The binder covers one face of a DUF4406 domain-containing protein: an exposed strand near the C-terminus, the loop that follows it, and the side of a neighboring helix. The surface mixes hydrophobic side chains with charged ones, notably arginines.

Target: MIKTIYVAGPMSGHKNLNWPRFDSISDHLKLEGWNVINPAELDREAGVDSERRLDIYDYTACALRDVEALLKCDAIYLMEGWQHSKGACWERALAKHHNIRRFYEIPRPGDI

Starting design, an 80-residue minibinder: DPRVRVMAEEDVTRAEIARVIRAVDANRARIRTVPVKDGPRVGRMKLRDPSGDRVFFVTVTFAPDGSLSLSIRAEPADAR

In silico complex, binder last:
Amino acid sequence: MIKTIYVAGPMSGHKNLNWPRFDSISDHLKLEGWNVINPAELDREAGVDSERRLDIYDYTACALRDVEALLKCDAIYLMEGWQHSKGACWERALAKHHNIRRFYEIPRPGDI
Amino acid sequence: DPRVRVMAEEDVTRAEIARVIRAVDANRARIRTVPVKDGPRVGRMKLRDPSGDRVFFVTVTFAPDGSLSLSIRAEPADAR
């Protein structure tokens, strides 16, 4: 059975809305056998331009879309820096409430 | 210089992660891998925590660019 994982992390305030980071993580998770929900891909499919600012209603629509997708997932992946993203923090709390398994990027694993 | 990437499920401790990394390293040549489509090779390991009641399921991915990824999932040892 294929399991589905949602990628969470900071987007706003980063160059290109941090899309390359989301895409890199998505690619690695797919290699591990996950079906991946990648918000950067969802934004591209919706016509979001990573070099434009979203107005308030586009942000809300993206956030609602993302929540609906997350609630259908088996797991959430929290990339390094998630603690500094209001959206990622909210998504992690929602995942915990719904018993969606939580996986964390381990920064600098050579230091362990 | 190959990168090592690690992800771990919530509540897997730093000590447990370090032990998993060492076990993967020590068993590298013995991990059975299968190819996935266009190049990466994927192996899986199961490690029992000798000081706890947990089992670690580890997926090891050997990417064509030389990078290594570890994914660490934990289950109670009483779960089959």

The binder's first strand pairs with the target backbone from R102 to I106, while its sheet extends over the target helix bearing H28, L31 and E32. All complexes here are computed models, and all binding outcomes are predictions drawn from them, not measurements. Each variant makes replacements in the incumbent, the best binder so far, and is compared with it.

## Variant 1: positions 6 and 9

The replacements are V6->A and E9->R, both in the first strand. V6 shares a backbone hydrogen bond with target I106 and rests against I106 and P109. E9 forms a salt bridge with target R101 and lies against F103.

Predicted affinity falls sharply, and no reliable bound arrangement emerges. Alanine offers less hydrophobic surface and arginine puts a positive charge near target R101, so either could be responsible.

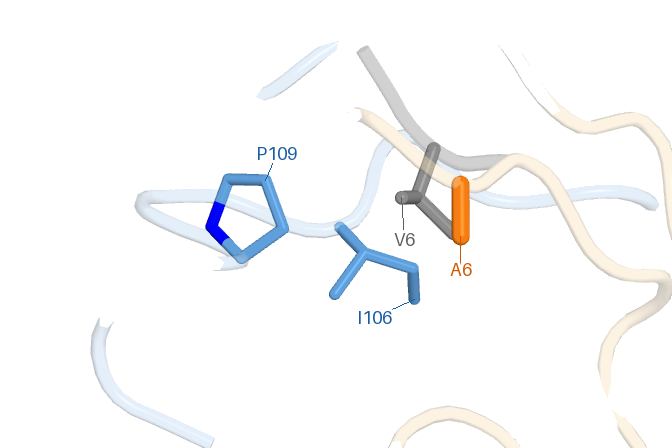
V6->A overlaid on the incumbent's pose beside target I106 and P109, with the old side chain gray, the new one orange and the target blue. These views use one predicted model apiece and draw its polar contacts as dashes; a bond that most other predictions lack is treated as absent in the text.

## Variant 2: positions 8, 10 and 21

This variant combines A8->M, E10->N and I21->R. First-strand A8 pairs with the backbone of target Y104 and touches I106. Loop residue E10 forms salt bridges with target R92 and R102, and hydrogen bonds with the R102 backbone and Y104. Helical I21 grazes target P109.

It ranks far lower, with an uncertain placement. Neutral asparagine cannot keep the salt bridges, a plausible cause, though methionine may also crowd the paired strands.

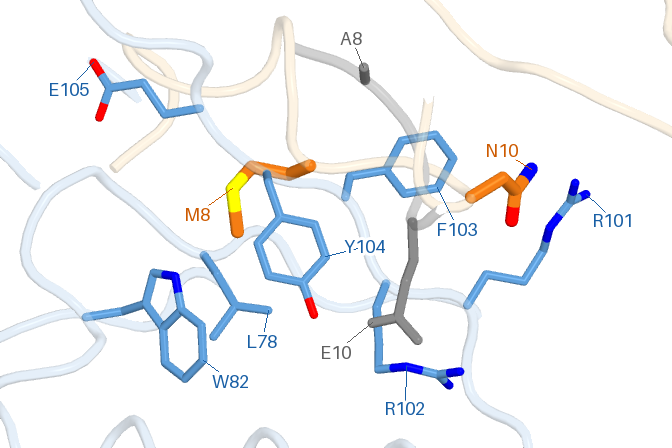
E10->N and A8->M overlaid on the incumbent's pose, near target R102, F103 and Y104.

## Variant 3: positions 71 and 73

S71->F and R73->H both alter the fifth strand. S71 hydrogen-bonds to target E32, while R73 lies against target F103 and R101, despite sharing the latter's charge.

Predicted binding is weaker. F71 reaches target L29, E32, W34 and F103, and H73 keeps only F103. Meanwhile, binder M7 loses L29 and F103, suggesting that the new ring competes for the patch that methionine fills.

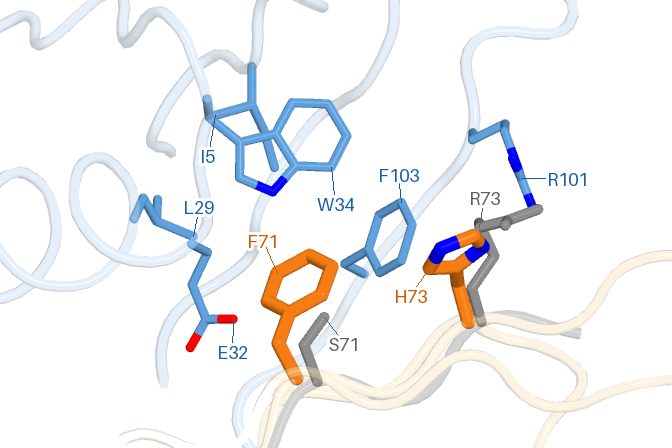
S71->F and R73->H among target L29, E32, W34, R101 and F103.

## Variant 4: positions 8, 9 and 40

Here the replacements are A8->L, E9->D and P40->I. A8 pairs with target Y104, E9 bridges to target R101, and P40, in the third strand, sits against target L31.

The combination is predicted to impair binding severely, and the model cannot settle on a complex. Aspartate keeps the charge but may lack the reach, while leucine may be too large at position 8.

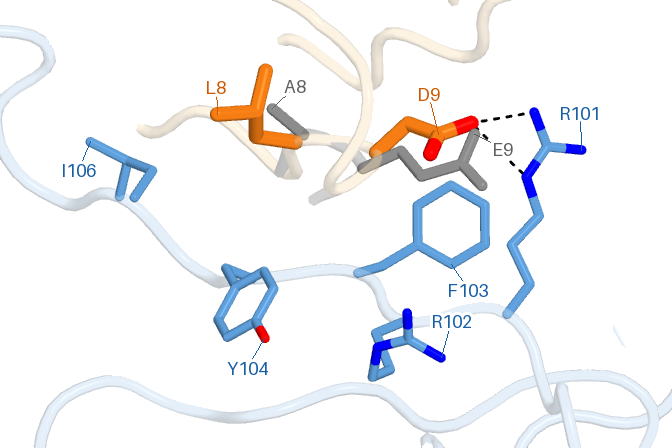
A8->L and E9->D beside target R101, F103, Y104 and I106.

## Variant 5: positions 40 and 72

P40->F and I72->Y introduce aromatic rings into the sheet. P40 contacts target L31, and fifth-strand I72 only brushes target F103.

Predicted affinity drops steeply, leaving no dependable pose. The modest original contacts do not explain a loss this large, although the rings might disturb the binder's own sheet.

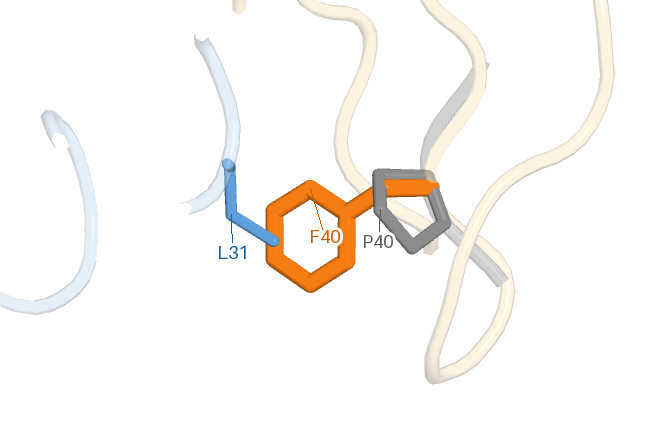
P40->F overlaid on the incumbent's pose next to target L31.

## Variant 6: positions 10 and 73

E10->M accompanies R73->F. E10 engages target R92, R102 and Y104, and R73 lies along target R101 and F103.

The variant ranks much lower, and its docking is unresolved. Any relief of repulsion from target R101 is evidently not enough. As in variant 2, losing the carboxylate at position 10 is a likely contributor, but it is never tested alone.

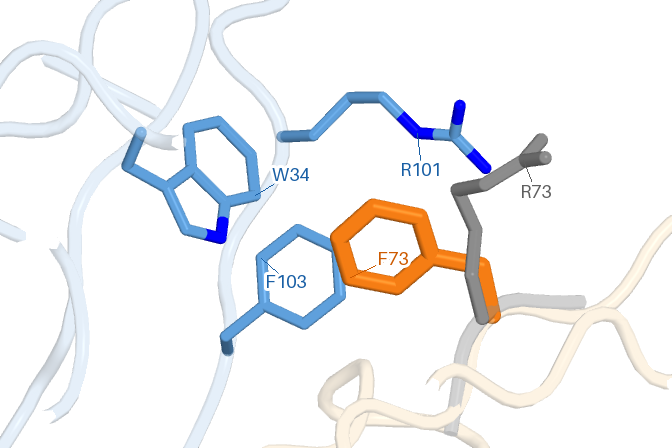
R73->F overlaid on the incumbent's pose near target W34, R101 and F103.

## Variant 7: positions 18, 22 and 71

The replacements are A18->E, R22->A and S71->H. In the first helix, A18 touches target I112 and R22 has no lasting partner. S71 hydrogen-bonds to target E32.

Predicted binding is far weaker, with no trustworthy complex. Glutamate may suit the hydrophobic I112 contact poorly, and histidine could crowd binder M7, as phenylalanine seems to in variant 3.

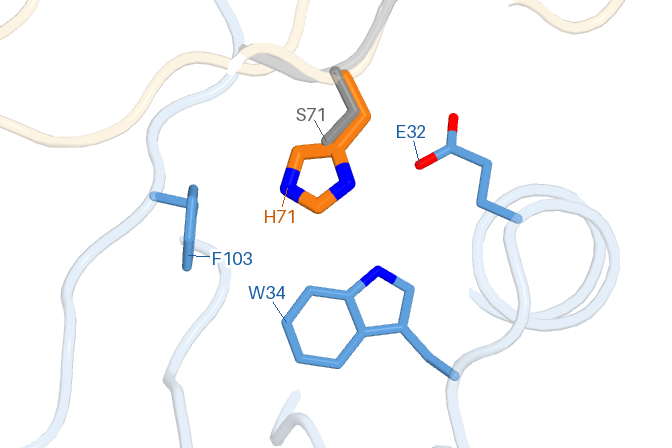
S71->H near target E32, W34 and F103.

## Variant 8: positions 61 and 71

T61->V and S71->G change neighboring strands facing the target helix. Fourth-strand T61 skims target L31 and E32, and S71 hydrogen-bonds to E32.

The variant ranks higher and becomes the incumbent, carrying both replacements forward. V61 settles against target L31, G71 has only a glancing contact with E32, and binder R5 gains a hydrogen bond to target S24. Exchanging threonine's hydroxyl for a methyl probably suits the leucine, and glycine may let the sheet sit closer. In this pairing, the serine's hydrogen bond is dispensable.

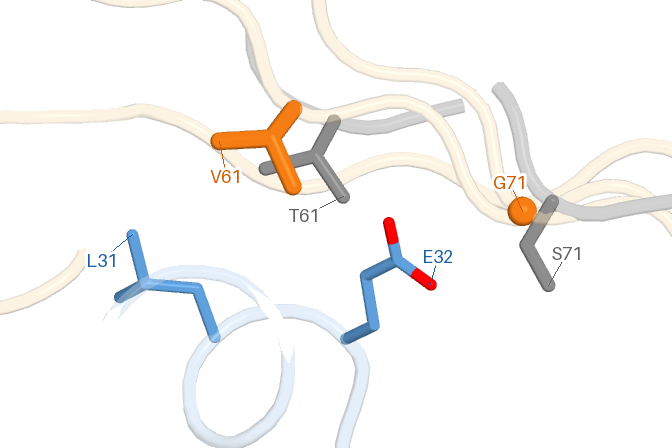
T61->V and S71->G facing target L31 and E32.

## Variant 9: positions 18, 61 and 70

This variant carries A18->V, V61->F and L70->R. A18 meets target I112, V61 meets target L31, and fifth-strand L70 is marginally in contact with target E32.

Predicted affinity falls heavily, and the binder finds no convincing position. Phenylalanine may overfill the space beside target L31, or arginine may disrupt the binder's own packing.

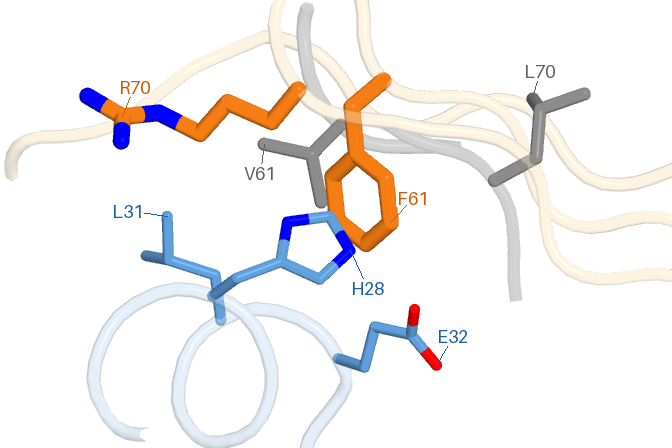
V61->F and L70->R near target H28, L31 and E32.

## Variant 10: positions 7 and 44

M7->R is paired with R44->S. First-strand M7 nestles among target L29, W34, Y77 and F103. Third-strand R44 hydrogen-bonds to the backbone of target E32.

These replacements are predicted to impair binding greatly, and no clear pose remains. Burying a charge in that hydrophobic pocket is probably costly, and serine is likely too short to keep the hydrogen bond.

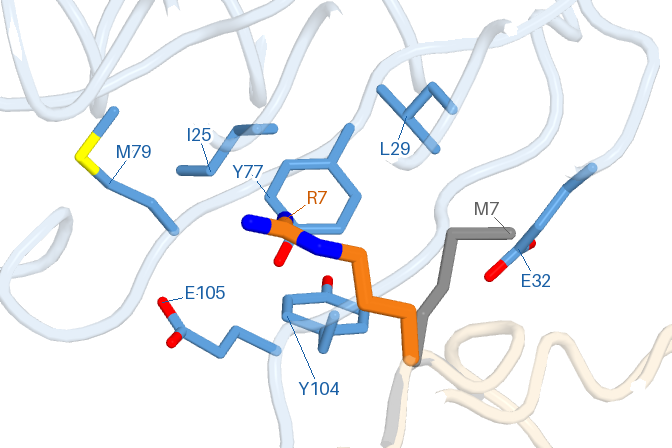
M7->R overlaid on the incumbent's pose among target I25, L29, E32 and Y77.

## Variant 11: positions 7, 21 and 75

The replacements are M7->I, I21->W and E75->Q. M7 fills the pocket at target W34, I21 lightly touches target P109, and fifth-strand E75 forms a salt bridge with target R101.

The result ranks far below the incumbent, without a reliable complex. Branched isoleucine may fit the pocket less well than flexible methionine, but the bulky tryptophan and lost negative charge are also candidates.

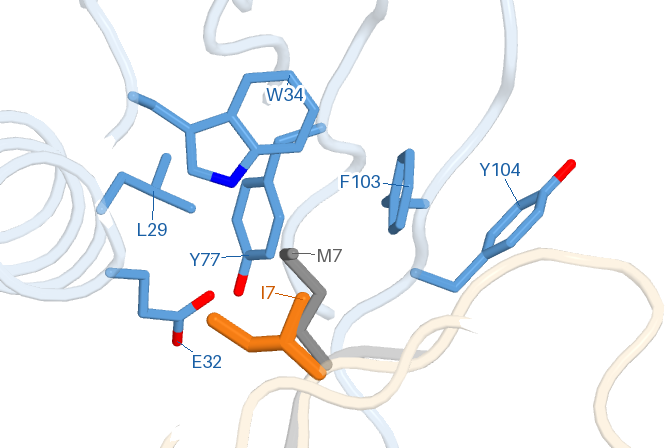
M7->I beside target L29, W34, Y77 and F103.

## Variant 12: positions 5 and 75

R5->Y comes with E75->L. In the first strand, R5 hydrogen-bonds to target S24 and leans on H28, while E75 pairs with target R101.

Predicted binding is much weaker and the placement is uncertain. This variant shares the loss of the E75 salt bridge with variant 11, which suggests that the acid matters without clearing the tyrosine of blame.

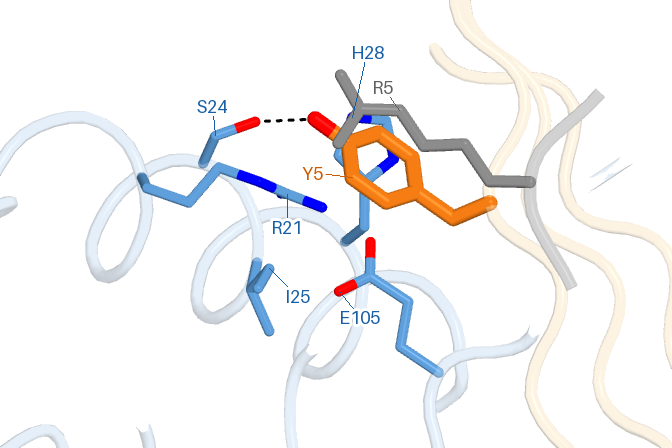
R5->Y near target R21, S24 and H28.

## Variant 13: positions 40, 48 and 69

Here P40->H, R48->E and S69->N come together. P40 rests on target L31, third-strand R48 has no stable target contact, and fifth-strand S69 grazes target H28 and E32.

Predicted affinity rises, and all three replacements pass into the new incumbent. H40 keeps the L31 contact, E48 stays clear of the target, and N69 lies against target H28. Binder V61 adds target E32, while binder R5 loses S24 and H28, and binder V4 loses P109. Asparagine's longer reach may help, as may a more negative binder facing an arginine-rich site, but no single replacement can be credited.

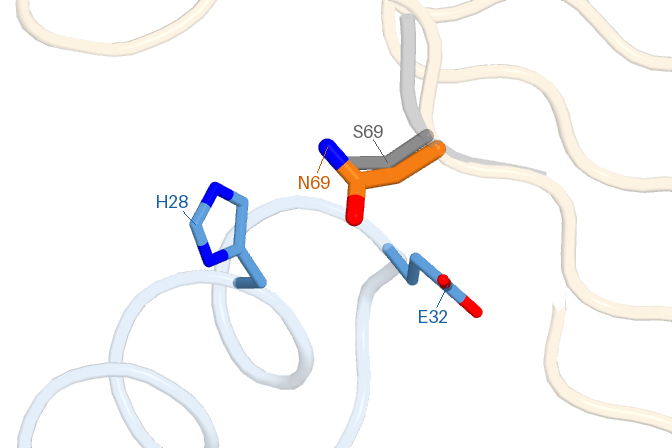
S69->N beside target H28 and E32.

## Variant 14: positions 18, 61 and 73

A18->W, V61->W and R73->Y place rings across the interface. A18 touches target I112, V61 touches target L31 and E32, and R73 touches target R101 and F103.

The variant ranks far lower. W18 spreads over target P109, G110 and I112, but W61 keeps only L31 and Y73 only F103. Binder M7 loses target W34, binder T59 loses E32, and binder A74 loses its backbone hydrogen bond to R101. The added bulk probably pries the sheet away.

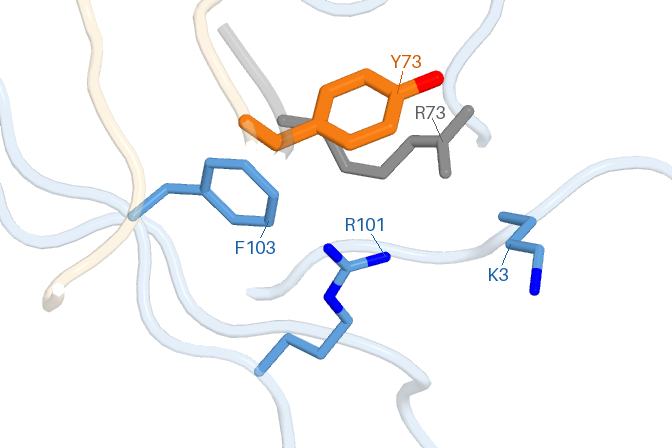
R73->Y near target K3, R101 and F103.

## Variant 15: positions 8, 21 and 59

The replacements are A8->P, I21->R and T59->L. A8 pairs with the backbone of target Y104, I21 now rests on target P109, and fourth-strand T59 contacts target E32.

A large fall in predicted affinity follows, with no well-defined complex. Proline lacks the amide hydrogen used in strand pairing, making it a strong suspect, although I21->R also appears in the low-ranking variant 2.

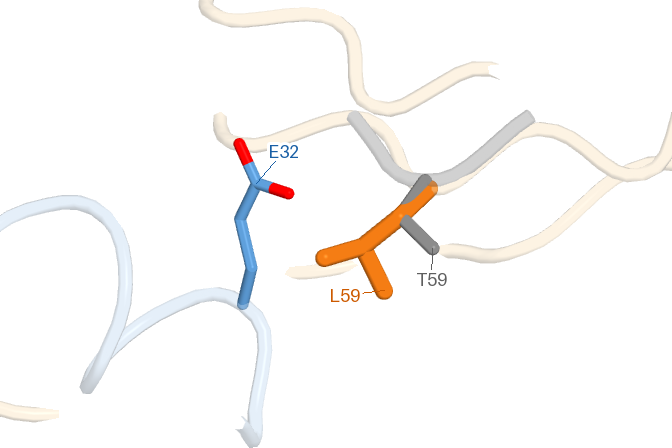
T59->L overlaid on the incumbent's pose beside target E32.

## Variant 16: positions 9, 44 and 69

E9->Q, R44->K and N69->D are chemically modest replacements. E9 bridges to target R101 and touches F103, R44 now only skims target E32, and N69 lies against target H28.

Predicted binding is far weaker. Q9 keeps F103 and hydrogen-bonds to R101, K44 has no steady partner, and D69 adds a hydrogen bond to H28. Binder V4 regains target P109 and binder R5 bonds to H28, but binder A74 loses its bond to R101. A neutral hydrogen bond may be a poor substitute for the E9 salt bridge.

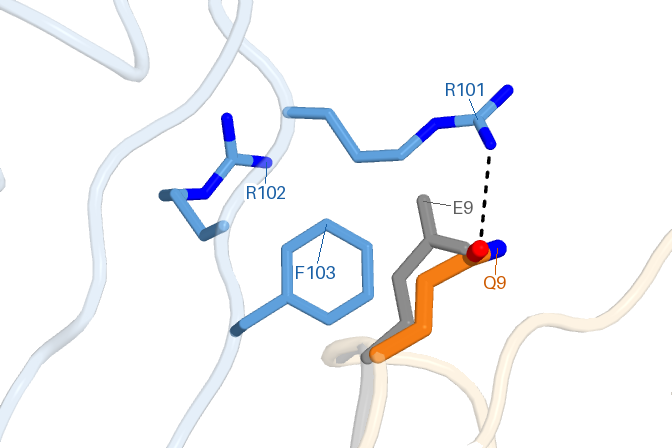
E9->Q beside target R101, R102 and F103.

## What the target favors

The best design is variant 13, which ranks far above the start and has a confidently modeled interface. It carries P40->H, R48->E, T61->V, S69->N and S71->G.

Final design: DPRVRVMAEEDVTRAEIARVIRAVDANRARIRTVPVKDGHRVGRMKLEDPSGDRVFFVTVVFAPDGSLNLGIRAEPADAR

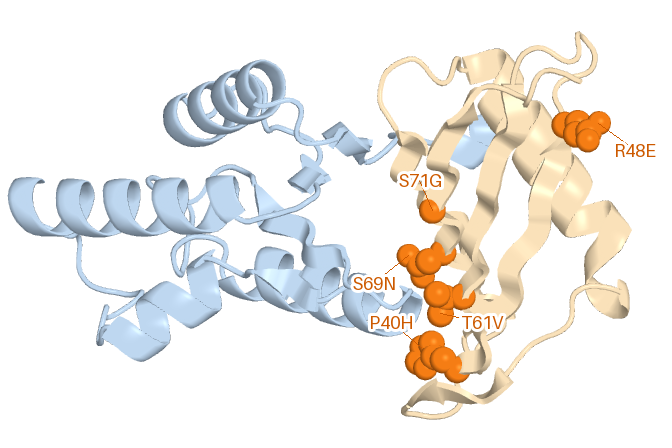
The whole final complex, with the target pale blue, the binder pale orange and side chains that differ from the start shown as orange spheres.

Every variant changes several positions, so individual preferences remain inferences. The predictions favor keeping the strand pairing through binder V6, A8 and E10, with a small side chain at position 8 and flexible, hydrophobic M7 in the pocket formed by target L29, W34, Y77 and F103. They favor glutamates facing the target's arginines: binder E9 and E75 at R101, and E10 at R92 and R102. Binder I17, A18 and I21 supply nonpolar cover for target I106, I112 and P109.

Against the target helix, the predictions favor a close fit, with binder V61 and H40 at L31, N69 at H28, and tiny G71 near E32. They disfavor variants that remove the interface acids, enlarge positions 8 or 18, or put rings at 61, 71 or 73, even when a ring adds contacts of its own.